# Fitting a minibinder to a YCII-related protein

The binder covered a surface where helices lie beside glycine-rich strands, mixing hydrophobic side chains, backbone groups and a few acidic residues. This surface belongs to a YCII-related domain-containing protein from Actinomycetes.

Target sequence, possibly one domain of the protein: MSQYLILLYEDEGAYANAGQDVMNEVLQAHTTFGEKNASAVQGGNGLEPTGSATSIRSDGAGGFTVTDGPFAETKEALGGYYLVDAADLDEAIAIAKQVPARFGGVEVRPIMVFS

Starting minibinder, 76 residues: SGESEEELEEAEKKFKELKEKLIKAYEEENMEEFEKVMEEIVELFVKNPELRRRHVSMLMQMPLGMAKLEARLKKR

Computed backbone of the complex, before any changes:
């Protein structure tokens, strides 16, 4: 088994116009994903909004620049992640396709594992 | 625009209270209360478009919390 990070990116602003039906559908889709993939999913979290982020960059001289907000400002911003076990990348992609990302998408990133 | 600045401030305060209740239900391993509070948060989001825009990741986090709680209950 190998490990993969599934990173969810969504347009936070798109939810301002979402009605109850869309919100319930998204909630149910995450519930269904978790139930169907319970053995593969080892962890995950939804993140607080990008407005709560703090970014830290080295200045190259032993100091740091600290700014409010996400590291990169994007329309589709990092909103959550799943940690999954899969036999290979093809299986990880198949799992990732089940993750709801109604107003964005997901990125699959292999994790280096010492085993 | 959906809600006024004053309405949003009130909704944020209510959301903070509900989020604390959700965490407490998790810590107490109380699935029934967790689900009840989750429904209250959804209702609050229905009424408050800017609030739900600000806290959209709760639509992922609440099901994840429920799944983690189910797993803890199975280990008892």

Every structure and binding effect here was computed, and none was measured.

## Round 1: Ser57Gly

Ser57Gly, in binder helix 3, ranked better and was kept. The starting design could not be placed reliably on the target, whereas Gly57 lay lightly against target Gly46 and Leu47. Removing the side chain may have let the helix approach more closely.

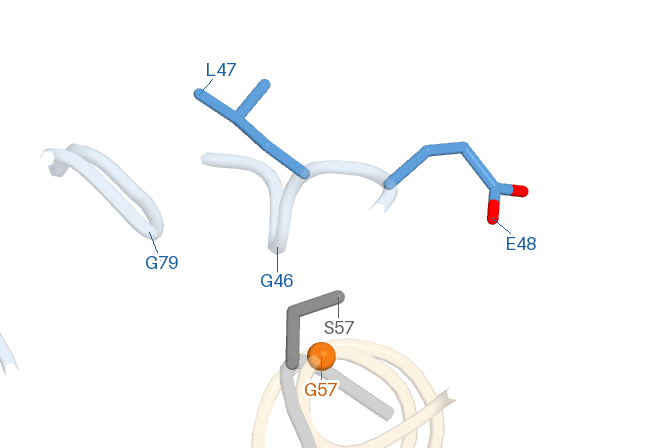
Ser57Gly near target Gly46 and Leu47, with the old side chain gray, the new residue orange and the target blue. Dashes in these pictures mark polar contacts in a single prediction; the text follows the consensus of the predictions, so the two can differ.

## Round 2: Val46Asn and Leu64Met

Predicted affinity fell with Val46Asn in helix 2 and Leu64Met in helix 3. The valine had rested on target Gln20 and Met23, and the leucine on target Gly44 and Asn45. The variant had no dependable placement, leaving the cause unclear.

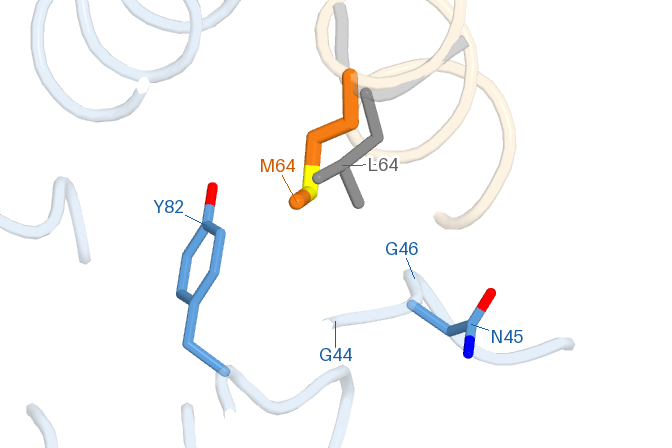
Leu64Met overlaid on the earlier pose, near target Gly44, Asn45 and Tyr82.

## Round 3: Ser4Thr, Met60Ile and Gln61Asn

Together, Ser4Thr, Met60Ile and Gln61Asn ranked better and were carried forward. Binder loop position 4 made no lasting contact either way. In helix 3, Ile60 retained methionine's packing against target Leu8, His30, Asn45, Gly46, Gly80 and Tyr82, losing Tyr81. Asn61, like glutamine, hydrogen-bonded to target Asn45 and the Gly46 backbone. Shorter side chains may have fitted more snugly, though no replacement was isolated.

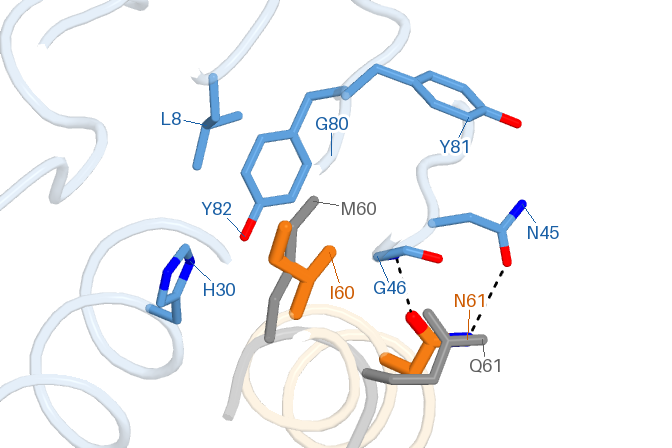
Met60Ile and Gln61Asn with target Leu8, Asn45, Gly46 and Tyr82.

## Round 4: Arg52Gly and Leu59Phe

The helix 3 pair Arg52Gly and Leu59Phe ranked far worse. Arginine had hydrogen-bonded to the backbone of target Tyr15 and Ala16, while leucine lay against target Met23, Val26 and Leu27. No trustworthy complex emerged to show what replaced those contacts.

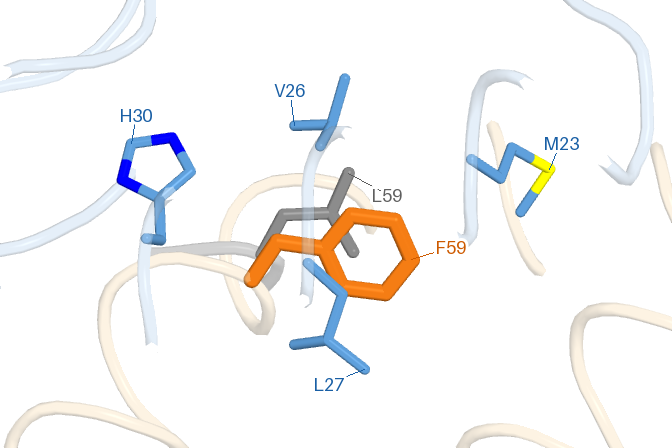
Leu59Phe with target Met23, Val26, Leu27 and His30.

## Round 5: His55Ala

His55Ala raised predicted affinity and joined the best design so far. Histidine had made no consistent contact from helix 3, but alanine nestled against target Tyr15 and Met23, suggesting that a methyl group suited this hydrophobic spot. Binder Arg54 also gained a salt bridge to target Glu48, although helix 2 lost its packing on target Met23.

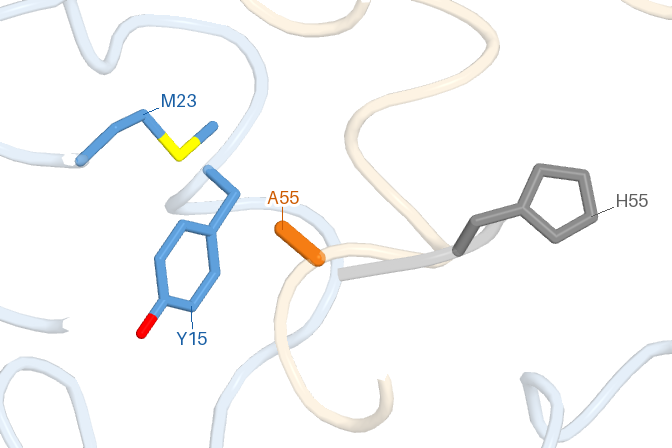
His55Ala near target Tyr15 and Met23, with the old binder overlaid on the new pose.

## Round 6: Arg52Leu and Ile60His

With Arg52Leu and Ile60His, predicted affinity fell sharply, and the binder's placement became uncertain. Leucine's side chain cannot reproduce arginine's hydrogen bonds to the target backbone, and polar histidine may have fitted poorly by target Leu8 and Tyr82. Either could have contributed.

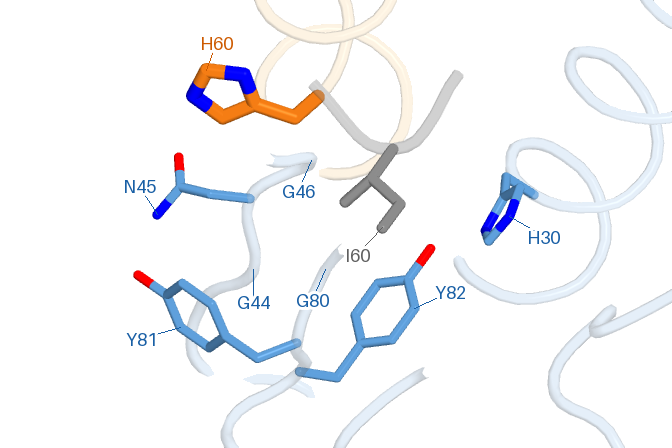
Ile60His with target Asn45, Gly46, Gly80 and Tyr82.

## Round 7: Leu59Phe and Pro63Ala

Leu59Phe with Pro63Ala ranked far better, and both were kept. Phenylalanine retained target Val26 and Leu27, exchanging Tyr15 for Met23 and His30. Alanine retained target His30 and Thr31 but left Leu27. The ring may have filled the surface better while removing proline relaxed helix 3. Leu59Phe had also been in round 4's losing pair, so a combination's result need not describe each member.

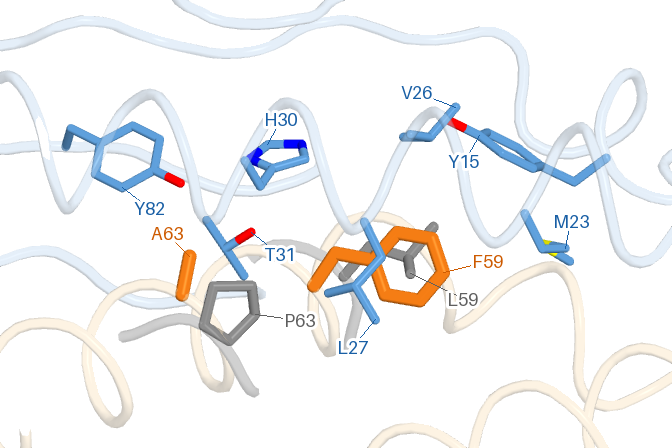
Leu59Phe and Pro63Ala with target Met23, Val26, Leu27, His30 and Thr31.

## Round 8: Met38Arg and Arg53Lys

Met38Arg in helix 2 and Arg53Lys in helix 3 ranked worse. Where methionine had grazed target Leu27, arginine hydrogen-bonded to target Thr31, but binder Ala63 and Met66 lost their packing there. Lys53 kept target Pro49 and lost Glu12. The new bond perhaps did not repay the lost packing.

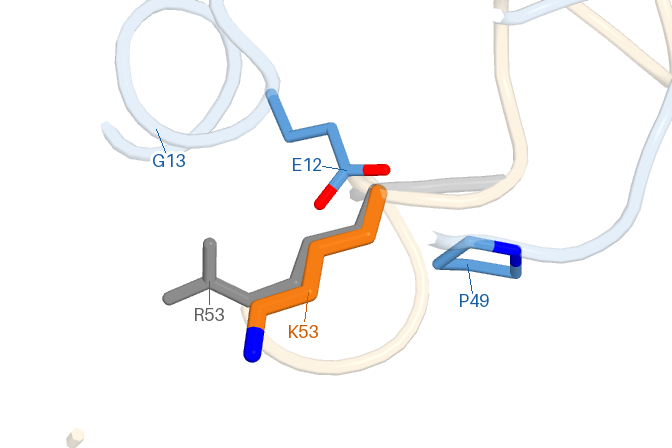
Arg53Lys with target Glu12, Gly13 and Pro49.

## Round 9: Ala55Gly, Asn61Gly and Glu70Lys

Predicted affinity fell steeply with Ala55Gly, Asn61Gly and Glu70Lys, all in helix 3. Lysine turned a like-charge pairing with target Glu35 into a salt bridge. However, Gly55 lost the packing on target Tyr15 and Met23, and Gly61 lost the bond to target Gly46. Two flexible glycines may also have weakened the helix.

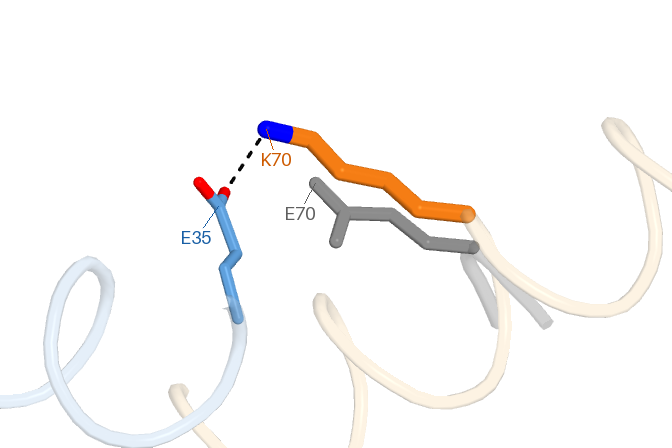
Glu70Lys beside target Glu35.

## Round 10: Ile60Glu

Ile60Glu ranked worse. Glutamate kept most of isoleucine's packing and added hydrogen bonds to the backbone of target Asn45 and Tyr81, but lost Leu8. Removing a charged group from water probably cost more than those bonds returned.

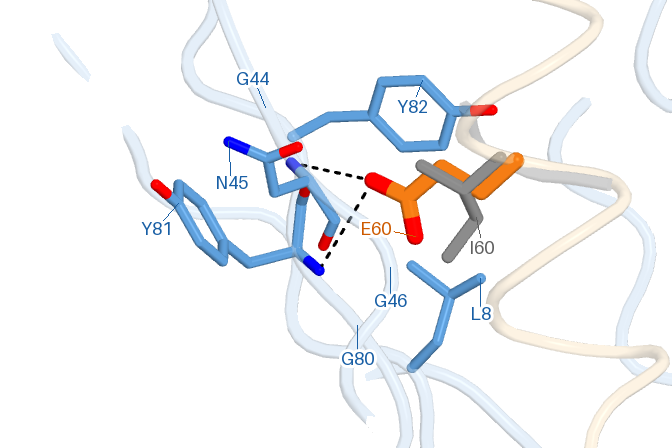
Ile60Glu with target Leu8, Asn45, Tyr81 and Tyr82.

## Round 11: Val56Lys and Phe59Trp

Val56Lys and Phe59Trp, in helix 3, ranked far worse. Lysine kept valine's contacts with target Glu10 and Gly79 but lost Tyr15. Tryptophan preserved phenylalanine's contacts and added packing and a hydrogen bond with that tyrosine. Bulk or buried charge may have hurt, but the contacts alone did not explain the drop.

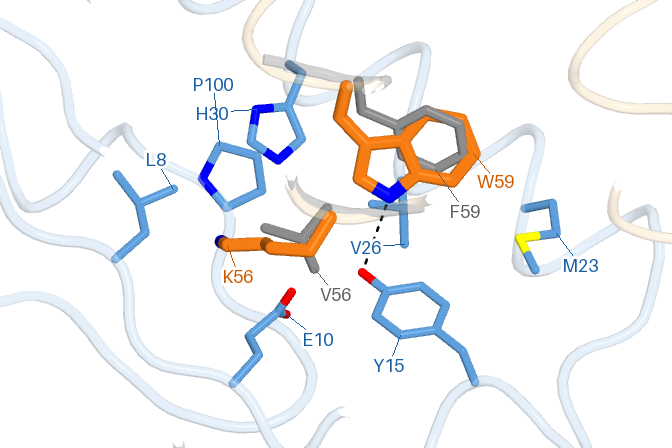
Val56Lys and Phe59Trp with target Glu10, Tyr15, Met23 and His30.

## Round 12: Glu39Gln

Glu39Gln left predicted affinity about unchanged and was not kept. This helix 2 position went from no stable contact to brushing target Asn24, consistent with a peripheral role.

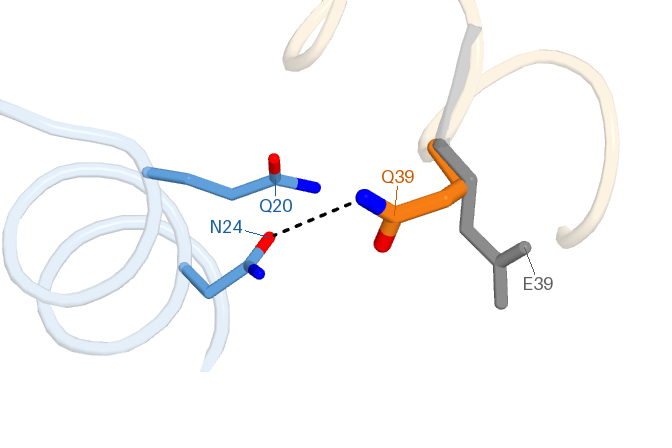
Glu39Gln near target Gln20 and Asn24.

## Round 13: Ala63His

Ala63His alone ranked far worse. Histidine kept target His30 and hydrogen-bonded to Tyr82, but left Thr31. Binder Leu64 and Ala67 also lost target Gly43 and Gly34, respectively, suggesting that the larger side chain shifted the helix.

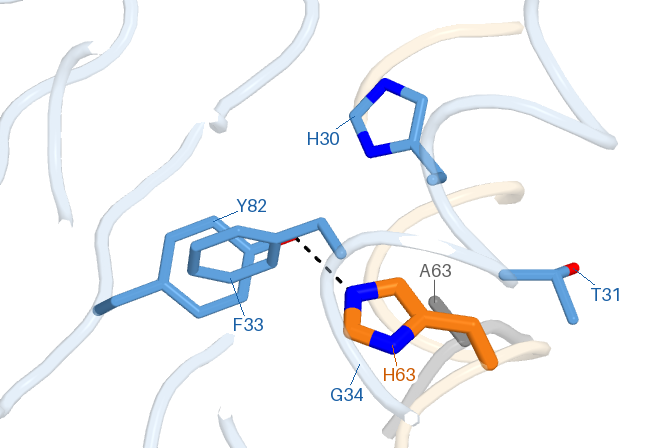
Ala63His with target His30, Thr31 and Tyr82.

## Round 14: Arg52Gly, Val56Met and Asn61Ala

Arg52Gly, Val56Met and Asn61Ala ranked about level with the best design so far and were set aside. Hydrogen bonds to the backbone of target Ala16 and Gly46 disappeared, and Met56 lost target Tyr15. New packing of binder Val46 on target Met23, and binder Pro49 on target Ala16, may have compensated.

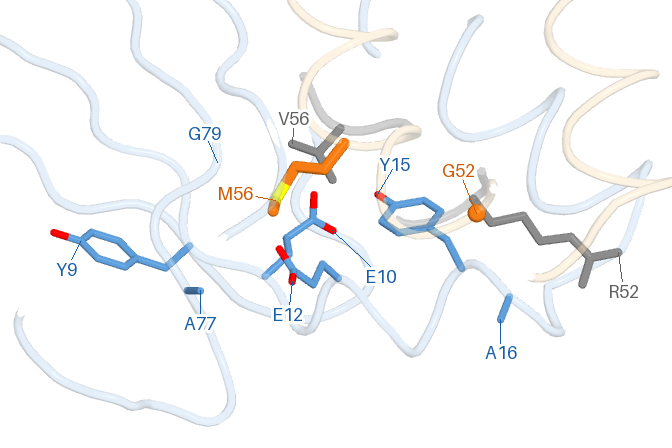
Val56Met and Arg52Gly with target Glu10, Tyr15, Ala16 and Gly79.

## Round 15: Ala67Gln

Predicted affinity held roughly steady with Ala67Gln, so alanine stayed in helix 3. Glutamine reached beyond target Gly34 to Ala38 and Val41 and formed hydrogen bonds to the target backbone, yet these extra contacts brought no evident benefit.

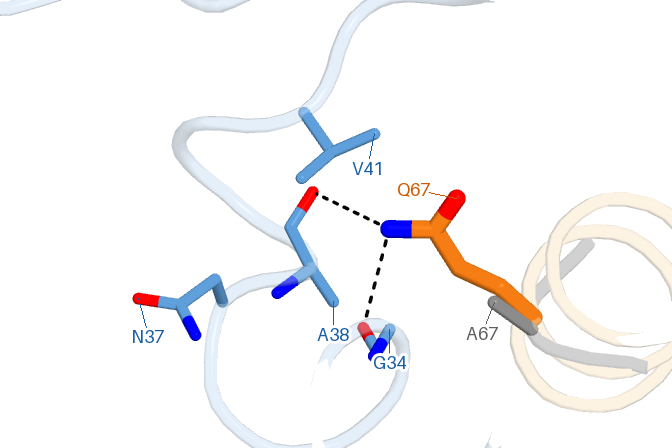
Ala67Gln with target Gly34, Ala38 and Val41.

## Round 16: Arg52Tyr and Asn61Thr

Arg52Tyr with Asn61Thr ranked far worse. Tyrosine spread onto target Glu12 and Gly13 but lost the hydrogen bond to Ala16, while threonine kept the bond to target Gly46. Round 14 had tolerated losing the Ala16 bond, so ring bulk or threonine's weak preference for helices seemed likelier causes.

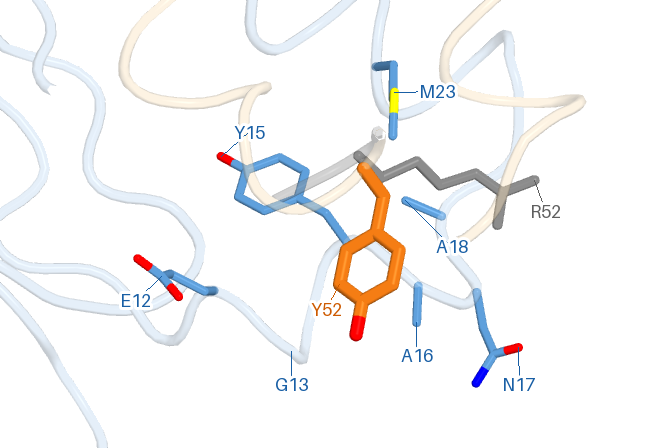
Arg52Tyr with target Glu12, Gly13, Tyr15 and Ala16.

## Round 17: Phe59Tyr, Ala63Gln and Leu64Val

A large fall in predicted affinity followed Phe59Tyr, Ala63Gln and Leu64Val. Tyrosine traded packing on target Met23 for a bond to its backbone, glutamine lost target Thr31, and valine kept leucine's partners. Crowding at binder position 63 would agree with round 13, although the effects could not be separated.

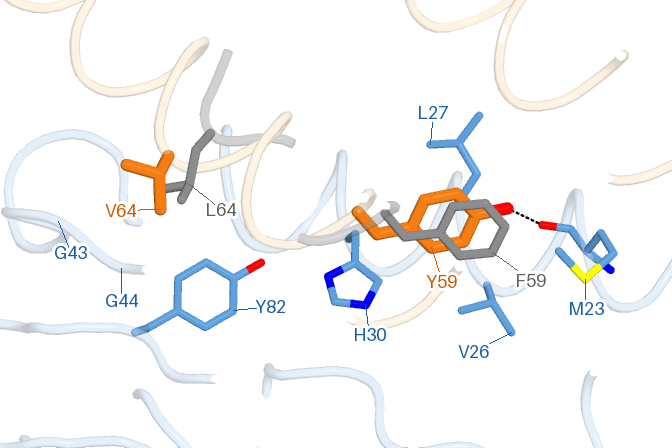
Phe59Tyr and Leu64Val with target Met23, His30, Gly43, Gly44 and Tyr82.

## Round 18: Pro49Lys and Arg52Gly

Pro49Lys with Arg52Gly ranked better, and both were kept. Early in helix 3, proline had made no persistent contact, whereas lysine lay against target Ala16 and hydrogen-bonded to Asn17. Gly52 only skimmed the target, while binder Val46 gained target Met23 and binder Val56 gained target Leu8. Lysine may have taken over arginine's anchoring role.

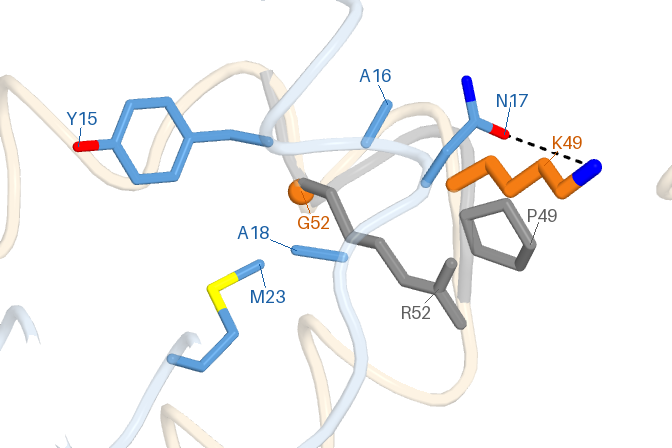
Pro49Lys and Arg52Gly with target Tyr15, Ala16 and Asn17.

## The resulting design and the target's preferences

Round 18 gave the overall best design, which ranked far better than the start and had a confidently predicted interface. It carried Ser4Thr, Pro49Lys, Arg52Gly, His55Ala, Ser57Gly, Leu59Phe, Met60Ile, Gln61Asn and Pro63Ala.

Final sequence: SGETEEELEEAEKKFKELKEKLIKAYEEENMEEFEKVMEEIVELFVKNKELGRRAVGMFINMALGMAKLEARLKKR

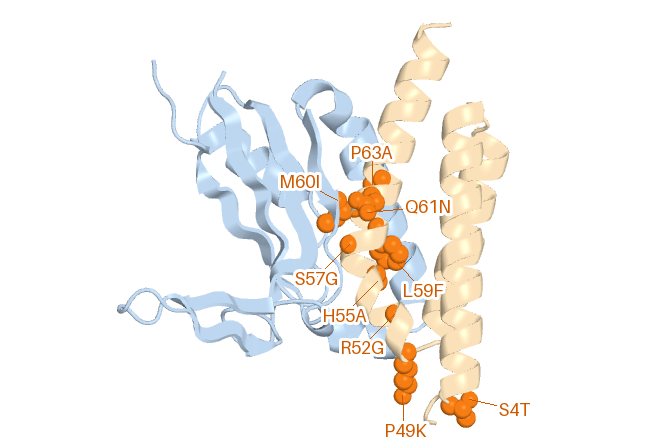
The final complex, with the target pale blue, the binder pale orange and side chains changed from the start as orange spheres.

The predictions favored an interface carried by the hydrophobic face of binder helix 3. At its center, Phe59 covered target Met23, Val26, Leu27 and His30, and Ile60 sat against the strands around target Leu8 and Tyr82, with binder Val56 and Leu64 alongside. Small residues were favored at close approaches: alanine at binder positions 55 and 63, and glycine at 57. Binder Lys49, Arg54 and Asn61 supplied polar contacts to target Asn17, Glu48 and Gly46, respectively.

The clearest things to avoid were a negative charge at binder position 60 and bulk at 63. Tryptophan or tyrosine at 59, leucine or tyrosine at 52, and glycines at 55 and 61 were disfavored too, though tested only in combinations. Overall, the predictions favored snug nonpolar packing over extra hydrogen bonds gained at its expense.